Student: The target is a cadherin domain of human Protocadherin-16: LAVAENQPPGTSVGRVFATDRDSGPNGRLTYSLQQLSEDSKAFRIHPQTGEVTTLQTLDREQQSSYQLLVQVQDGGSPPRSTTGTVHVAVLDLNDNSPTF

The starting minibinder is: SDNREYYEPQLQIDLDTGEAWNTYIVVDNDTGKKYAEAFDNETYELLYEVELDIDFDVTDVDDYFWDFDNNIFYLEIDGTTYRFRTRRVDDQ

Folding the sequences together gives this model.
Amino acid sequence: LAVAENQPPGTSVGRVFATDRDSGPNGRLTYSLQQLSEDSKAFRIHPQTGEVTTLQTLDREQQSSYQLLVQVQDGGSPPRSTTGTVHVAVLDLNDNSPTF
Amino acid sequence: SDNREYYEPQLQIDLDTGEAWNTYIVVDNDTGKKYAEAFDNETYELLYEVELDIDFDVTDVDDYFWDFDNNIFYLEIDGTTYRFRTRRVDDQ
């Protein structure tokens, strides 16, 4: 995922979408950010949609990338959970396209 | 790369394998053509690209989904679902 620097808090970064062959793509999954350190404090994830938004204005010169651990929990009995890694690149002010 | 715009960013994760992809709807401003692209989440290598040879506005996209196991890309626009066959870009 990627987001431009200098955007207001609450800027959408993108959506995390998990699949589970046992539950299918529309299984009732719950998303959360695991505390990995300071990186997760700059973002939130919507528990139902997986939408990732910023909680602060990002500065590429201060930090050019973030690594988030997303916890995904199914609605099983008992519930199972899995962790996925989300890398967020901070883009230059004048370039809104990801560059790899 | 400056002539392409990327929309509808998603990270798709396969919970069974741990594989993950950065996925986008792409508009090539030089040609006006649209694509779906999927990049490896670890290496950022482009793994899949398929031309979306239908007339639509990217702002009208409701959702999309990659079925990597069956090599199909699904695109939902205004309640209509379109299907596109895919294959990896390095299988050429």

All structures and outcomes here are computed predictions, not measurements.

The first mutant combines Gln12Ile and Ile13His in the binder's second strand. Gln12 touches target Phe17, while Ile13 touches target Val16 and Ala18 and pairs backbones with Phe17 and Thr19. What happens?

Tutor: Predicted binding is far weaker, with no reliable bound arrangement. Polar histidine may suit that nonpolar patch poorly, though either mutation could be responsible.

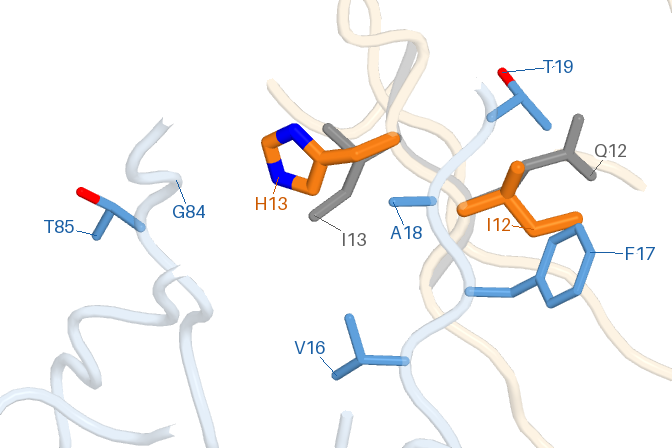
Gln12Ile and Ile13His near target Val16, Phe17 and Ala18, with old side chains gray, new ones orange and target residues blue. The close-ups each come from a single predicted structure, whose polar contacts are dashed; the text goes by what most predictions agree on, which may be fewer bonds.

Student: What about Tyr24Gly and Phe39Val? These strand residues rest against target Pro98 and Phe100, respectively.

Tutor: The pair is predicted to be neutral. Both contacts vanish, and binder Tyr44 also leaves Phe100, suggesting this patch contributes little.

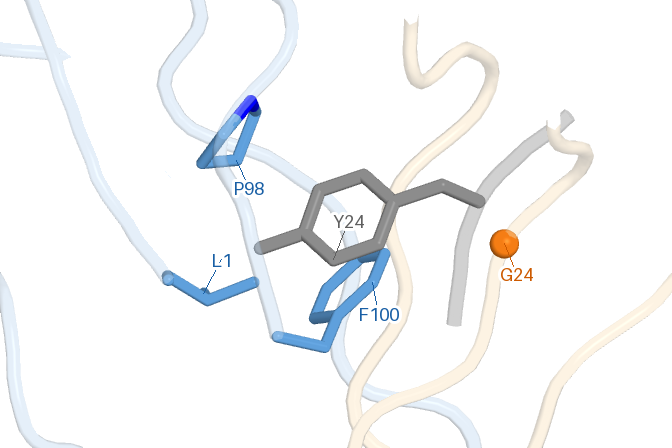
Tyr24Gly near target Pro98 and Phe100.

Student: Next come Pro9His and Leu15Thr, both in loops. Pro9 pairs backbones with target Arg15, and Leu15 nestles among target Ala18, Thr19, Val72 and Thr82.

Tutor: They are predicted to impair binding, and the binder's placement becomes uncertain. Threonine may be too short and polar for that pocket, but its effect cannot be separated from histidine's.

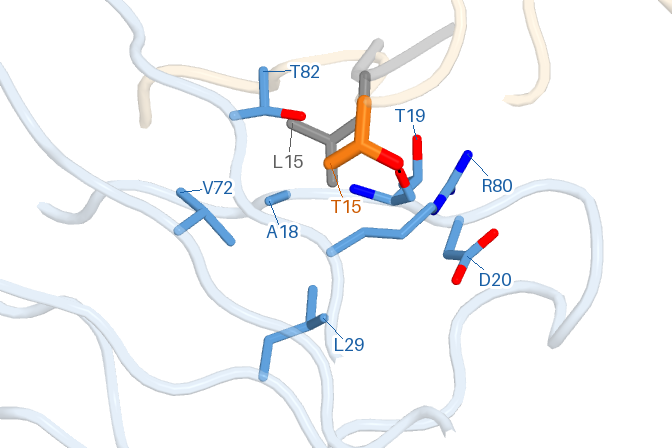
Leu15Thr near target Ala18, Thr19, Val72 and Thr82.

Student: And the strand mutations Leu11Phe and Phe65Tyr? Leu11 touches target Leu1, Val16 and Val86; Phe65 touches target Phe17, Thr19 and Pro25.

Tutor: They are predicted to be harmless, without gain. Phe11 meets target Val16, Thr85 and Val86, while Tyr65 keeps only Phe17. Contacts gained and lost may balance.

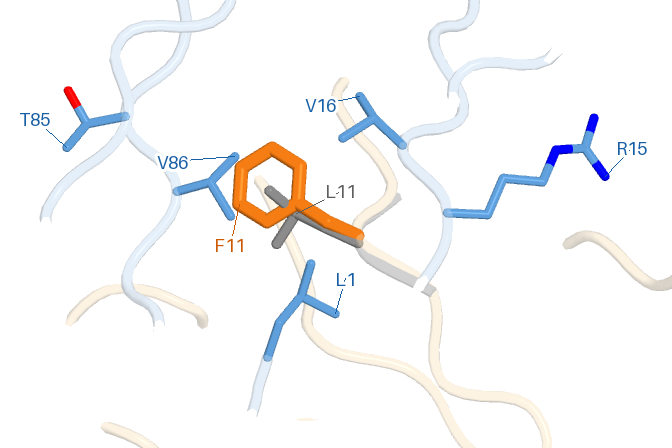
Leu11Phe near target Val16, Thr85 and Val86.

Student: How do the loop mutations Tyr44Arg and Asp78Asn fare? Tyr44 hydrogen-bonds to target His87 and touches Phe100; Asp78 has no lasting target contact.

Tutor: Predicted binding is about the same. Arg44 only grazes His87, so the tyrosine's contacts seem dispensable.

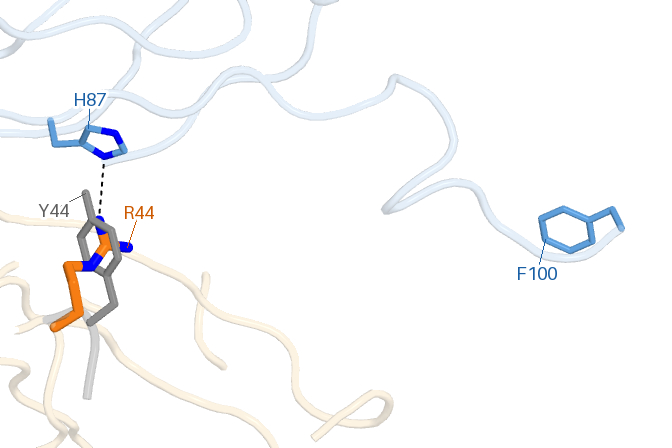
Tyr44Arg near target His87 and Phe100.

Student: What of Gln10Phe with Phe65His? Gln10, in the second strand, lies against target Arg15, and Phe65 covers target Phe17, Thr19 and Pro25.

Tutor: This mutant is predicted to be deleterious, and no dependable complex emerges. A rigid ring may fit position 10 badly, or histidine may cover Phe17 less well.

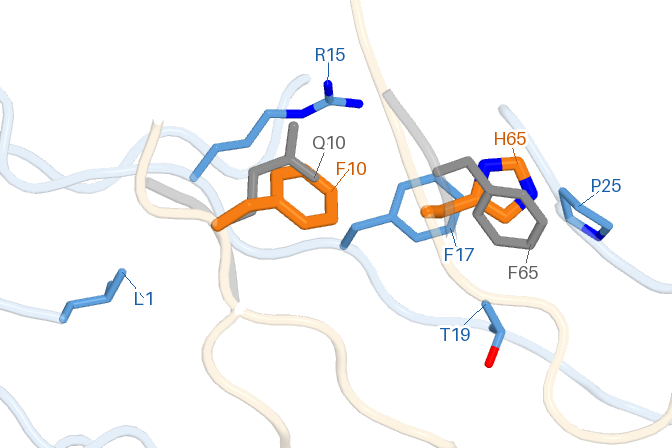
Gln10Phe and Phe65His near target Arg15, Phe17 and Pro25.

Student: Now Pro9Leu and Asp69Tyr. Pro9 has its backbone bond to target Arg15, and loop residue Asp69 forms a salt bridge with target Arg21.

Tutor: They are predicted to be very harmful, leaving no trustworthy contacts to inspect. Losing the charge pair or proline's rigidity could explain it.

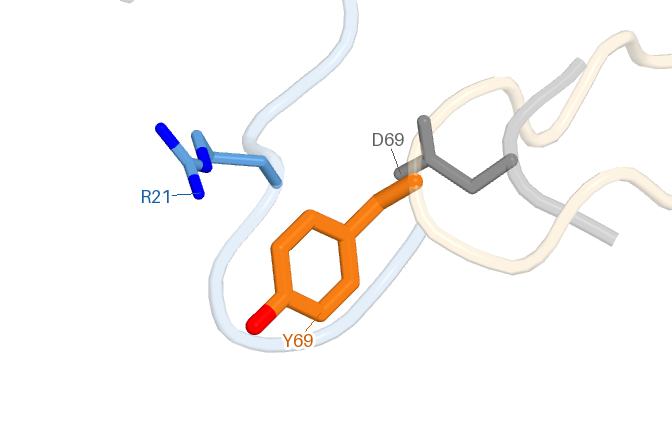
Asp69Tyr near target Arg21.

Student: And Glu5Tyr with Asn22Phe, both in strands? Glu5 has no stable target partner, while Asn22 hydrogen-bonds to the backbone of target Leu1.

Tutor: Predicted binding is weaker, and the docking is unclear. Phenylalanine's side chain cannot make that hydrogen bond, which may contribute.

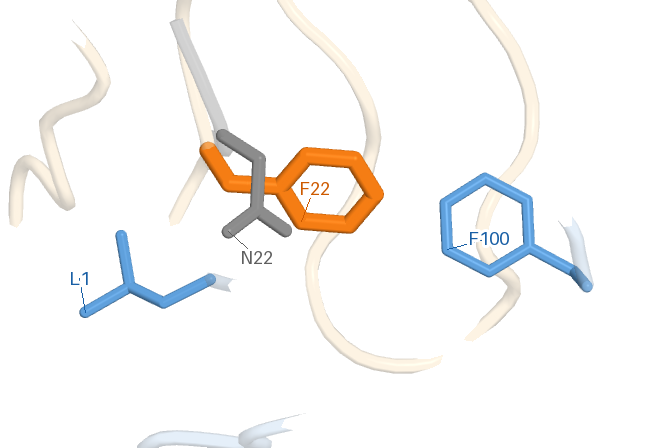
Asn22Phe near target Leu1 and Phe100.

Student: Still on the starting design, what does Gln10Met do alone? Gln10 touches just Arg15 of the target.

Tutor: It is predicted to improve binding and becomes the running best. Met10 reaches both Arg15 and Phe17, although a few contacts elsewhere lapse. Its flexible, nonpolar chain probably suits arginine's hydrocarbon stem and the neighboring ring.

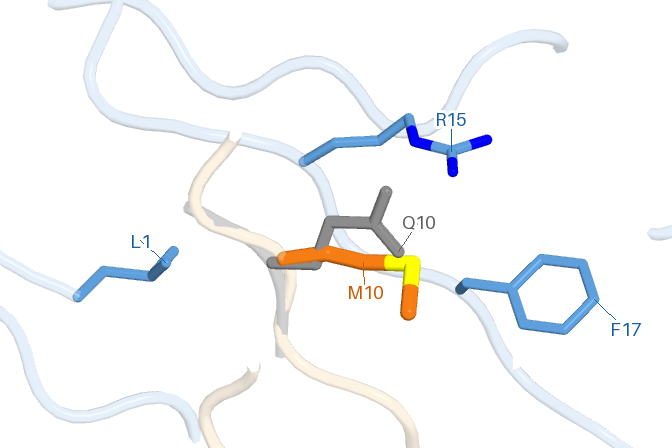
Gln10Met near target Arg15 and Phe17.

Student: Next are the loop mutations Asp16Glu and Asn41Ser. Asp16 forms a salt bridge with target Arg21 and bonds to its backbone, but sits near the target's acidic Asp20 and Asp22. Asn41 brushes target Thr85 and His87.

Tutor: The predicted effect is neutral. Glu16 still touches Arg21 but loses both polar links and stays near the acids, while Ser41 loses contact. The contacts don't explain why these losses are tolerated.

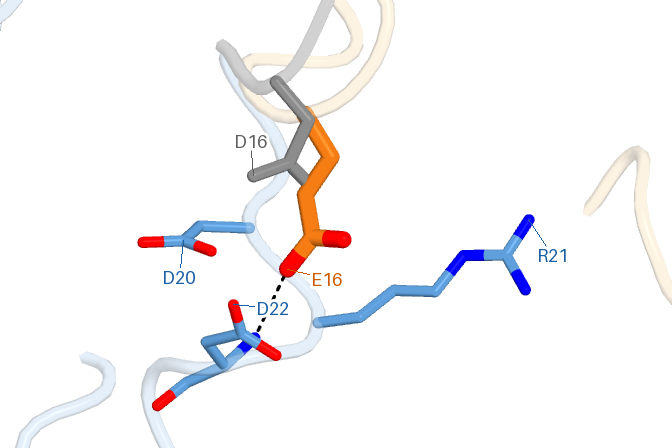
Asp16Glu near target Asp20, Arg21 and Asp22.

Student: What about Met10Gln with Asp16Ala? Met10 spans target Arg15 and Phe17, and Asp16 holds target Arg21.

Tutor: The combination is predicted to be harmful, so Met10 stays. Gln10 misses Phe17, and Ala16 touches Arg21 without polar bonds. Reverting the methionine could suffice to explain this, leaving alanine's role uncertain.

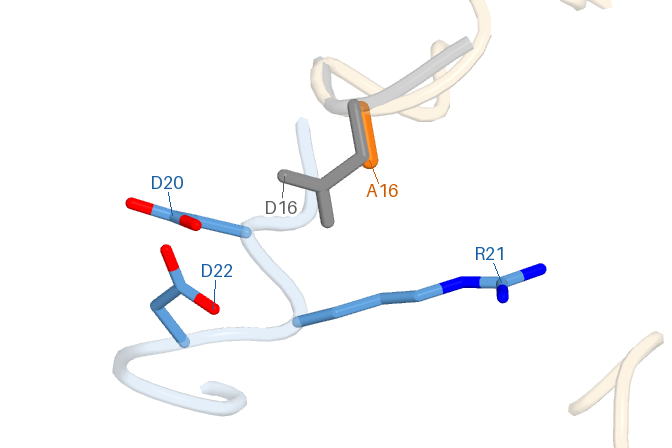
Asp16Ala near target Asp20, Arg21 and Asp22.

Student: And Leu11Phe with Leu15Pro? Here Leu11 touches target Leu1 and Val86, while Leu15 fills the pocket by target Ala18 and Val72 and pairs backbones with Thr19.

Tutor: They are predicted to be beneficial, and both enter the running best. Phe11 contacts target Val16, Gly84, Thr85 and Val86. Pro15 loses most pocket contacts and the Thr19 backbone bond, but its backbone bonds to target Thr82. The new contacts may outweigh the losses, though neither mutation earns the credit alone.

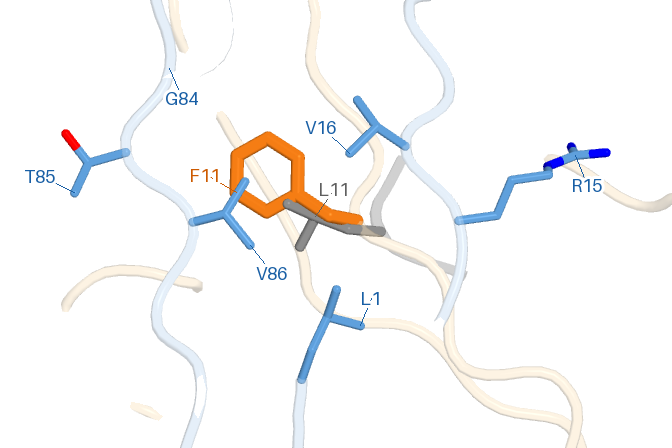
Leu11Phe near target Val16, Gly84, Thr85 and Val86.

Student: How about Asp16Pro and Asp63Glu? Asp16 now only skims target Arg21, and strand residue Asp63 forms a salt bridge with target Arg15.

Tutor: Predicted binding is much weaker, with no settled placement. A second consecutive proline may distort the loop, or the longer acid may misalign the bridge.

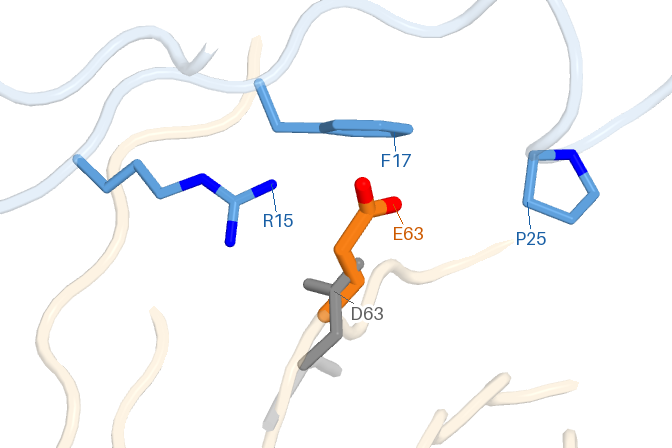
Asp63Glu near target Arg15 and Phe17.

Student: Then Asn41His and Phe65Thr? Asn41 hydrogen-bonds to the backbone of target Thr85, and Phe65 leans on target Phe17.

Tutor: They are predicted to impair binding severely, and the complex cannot be modelled reliably. Losing either the aromatic contact or the hydrogen bond is a plausible cause.

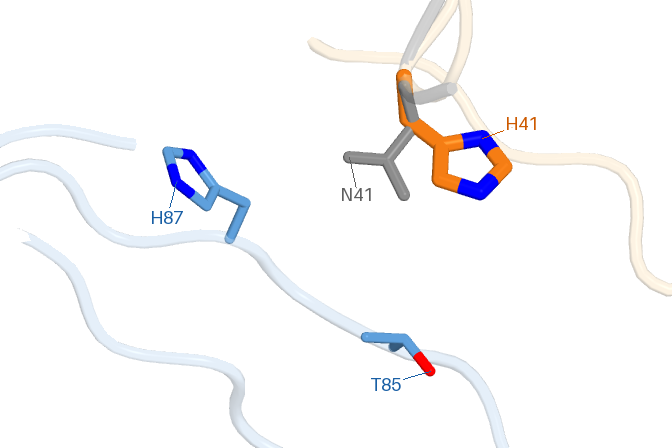
Asn41His near target Thr85 and His87.

Student: Consider Phe11Val and Ile13Leu. Phe11 touches target Val16 and Gly84 through Val86, while Ile13's side chain touches only target Ala18.

Tutor: This mutant is predicted to be helpful and becomes the running best. Val11 meets target Leu1 and Val86, Leu13 reaches Val16, Ala18 and Gly84, and both keep their backbone pairing. Binder Glu42 also gains a hydrogen bond to target His87. The smaller valine may leave leucine room to spread across the shared surface.

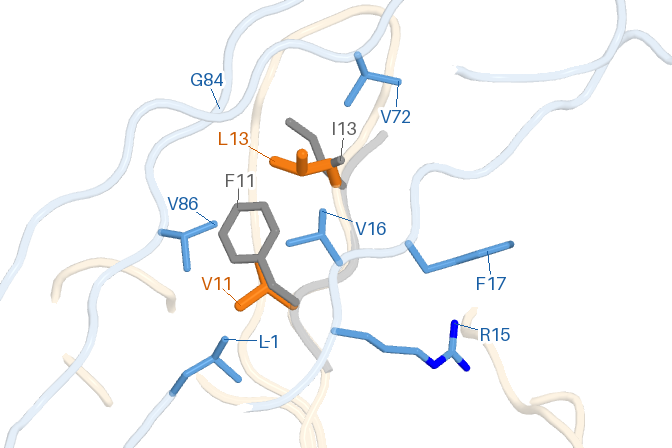
Phe11Val and Ile13Leu near target Leu1, Val16, Gly84 and Val86.

Student: What follows from Val11Tyr and Gln12Phe? Val11 sits against target Leu1 and Val86, and Gln12 against target Phe17 and Thr19.

Tutor: They are predicted to be deleterious. Tyr11 adds contacts, including a hydrogen bond to target Thr85's backbone, but Phe12 loses Thr19. Binder Met10 and Glu42 also let go of target Phe17 and His87, respectively, so the bulky rings may displace useful interactions.

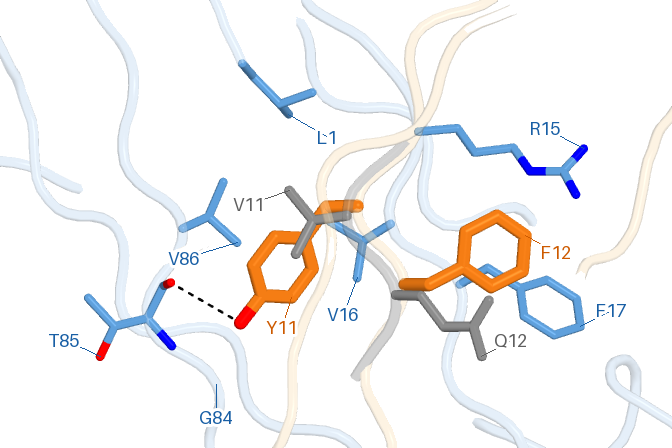
Val11Tyr and Gln12Phe near target Phe17, Thr85 and Val86.

Student: And Pro15Met with Phe65Tyr? Pro15 touches target Thr19 and bonds to Thr82, while Phe65 touches target Phe17.

Tutor: Predicted binding is stronger, and both join the running best. Met15 contacts target Ala18, Thr19, Asp20, Leu29 and Val72, restoring the backbone bond to Thr19 while keeping the one to Thr82. Tyr65 touches Phe17 and Pro25. Refilling the pocket and regaining the backbone NH that proline lacks probably help, though tyrosine may contribute too.

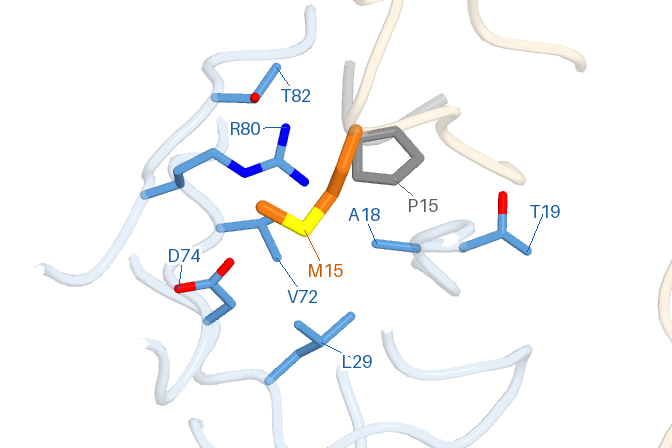
Pro15Met near target Ala18, Thr19, Leu29, Val72 and Thr82.

Student: What does Met10Ile do? Met10 still lies across target Arg15 and Phe17.

Tutor: It is predicted to be very harmful. Ile10 keeps Arg15 but misses Phe17, and binder Glu42 loses its hydrogen bond to target His87. The shorter, branched chain apparently lacks methionine's reach.

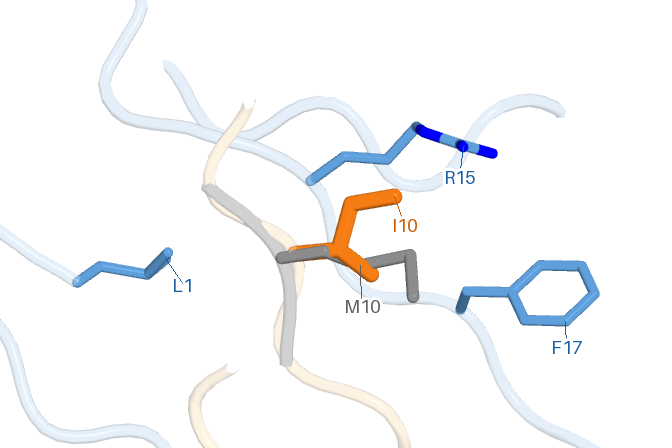
Met10Ile near target Arg15 and Phe17.

Student: Which design is best overall?

Tutor: The one carrying Gln10Met, Leu11Val, Ile13Leu, Leu15Met and Phe65Tyr relative to the start. Its predicted binding is far stronger, and its interface is confidently modelled.

Its sequence is: SDNREYYEPMVQLDMDTGEAWNTYIVVDNDTGKKYAEAFDNETYELLYEVELDIDFDVTDVDDYYWDFDNNIFYLEIDGTTYRFRTRRVDDQ

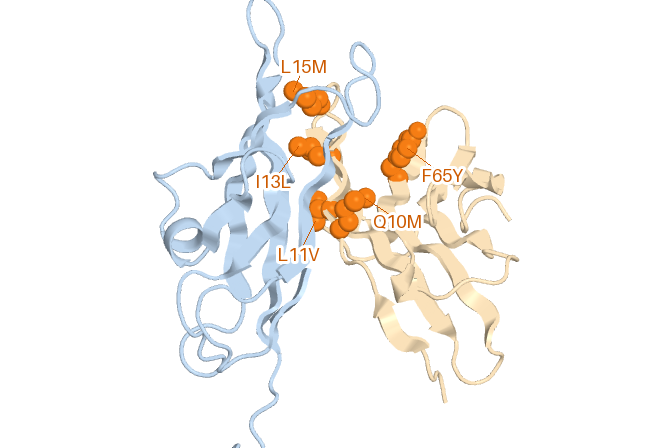
The whole final complex, with the target pale blue, the binder pale orange and side chains that differ from the start as orange spheres.

Student: So what does this target want from a binder?

Tutor: The predictions favor an extended segment whose backbone, at binder positions 9, 11, 13 and 15, pairs with target Arg15, Phe17 and Thr19. Along it, they favor methionine at 10 to span Arg15 and Phe17, the only choice isolated by single mutations. Paired mutations support compact valine at 11 beside leucine at 13, a long nonpolar chain at 15 reaching target Leu29 and Val72, and tyrosine or phenylalanine at 65 against Phe17.

Around that core, the favored design keeps aspartates at 14, 16 and 69 for target Arg21 and at 63 for Arg15, asparagines at 22 and 41 for the target's backbone, and Glu42 for target His87. Contacts with target Pro98 and Phe100 seem optional.

The predictions argue against isoleucine at 10. Less certainly, they disfavor polar residues at 13, 15 or, apart from tyrosine, 65, large rings at both 11 and 12, and replacing binder Pro9, Asn22, Asp63 or Asp69.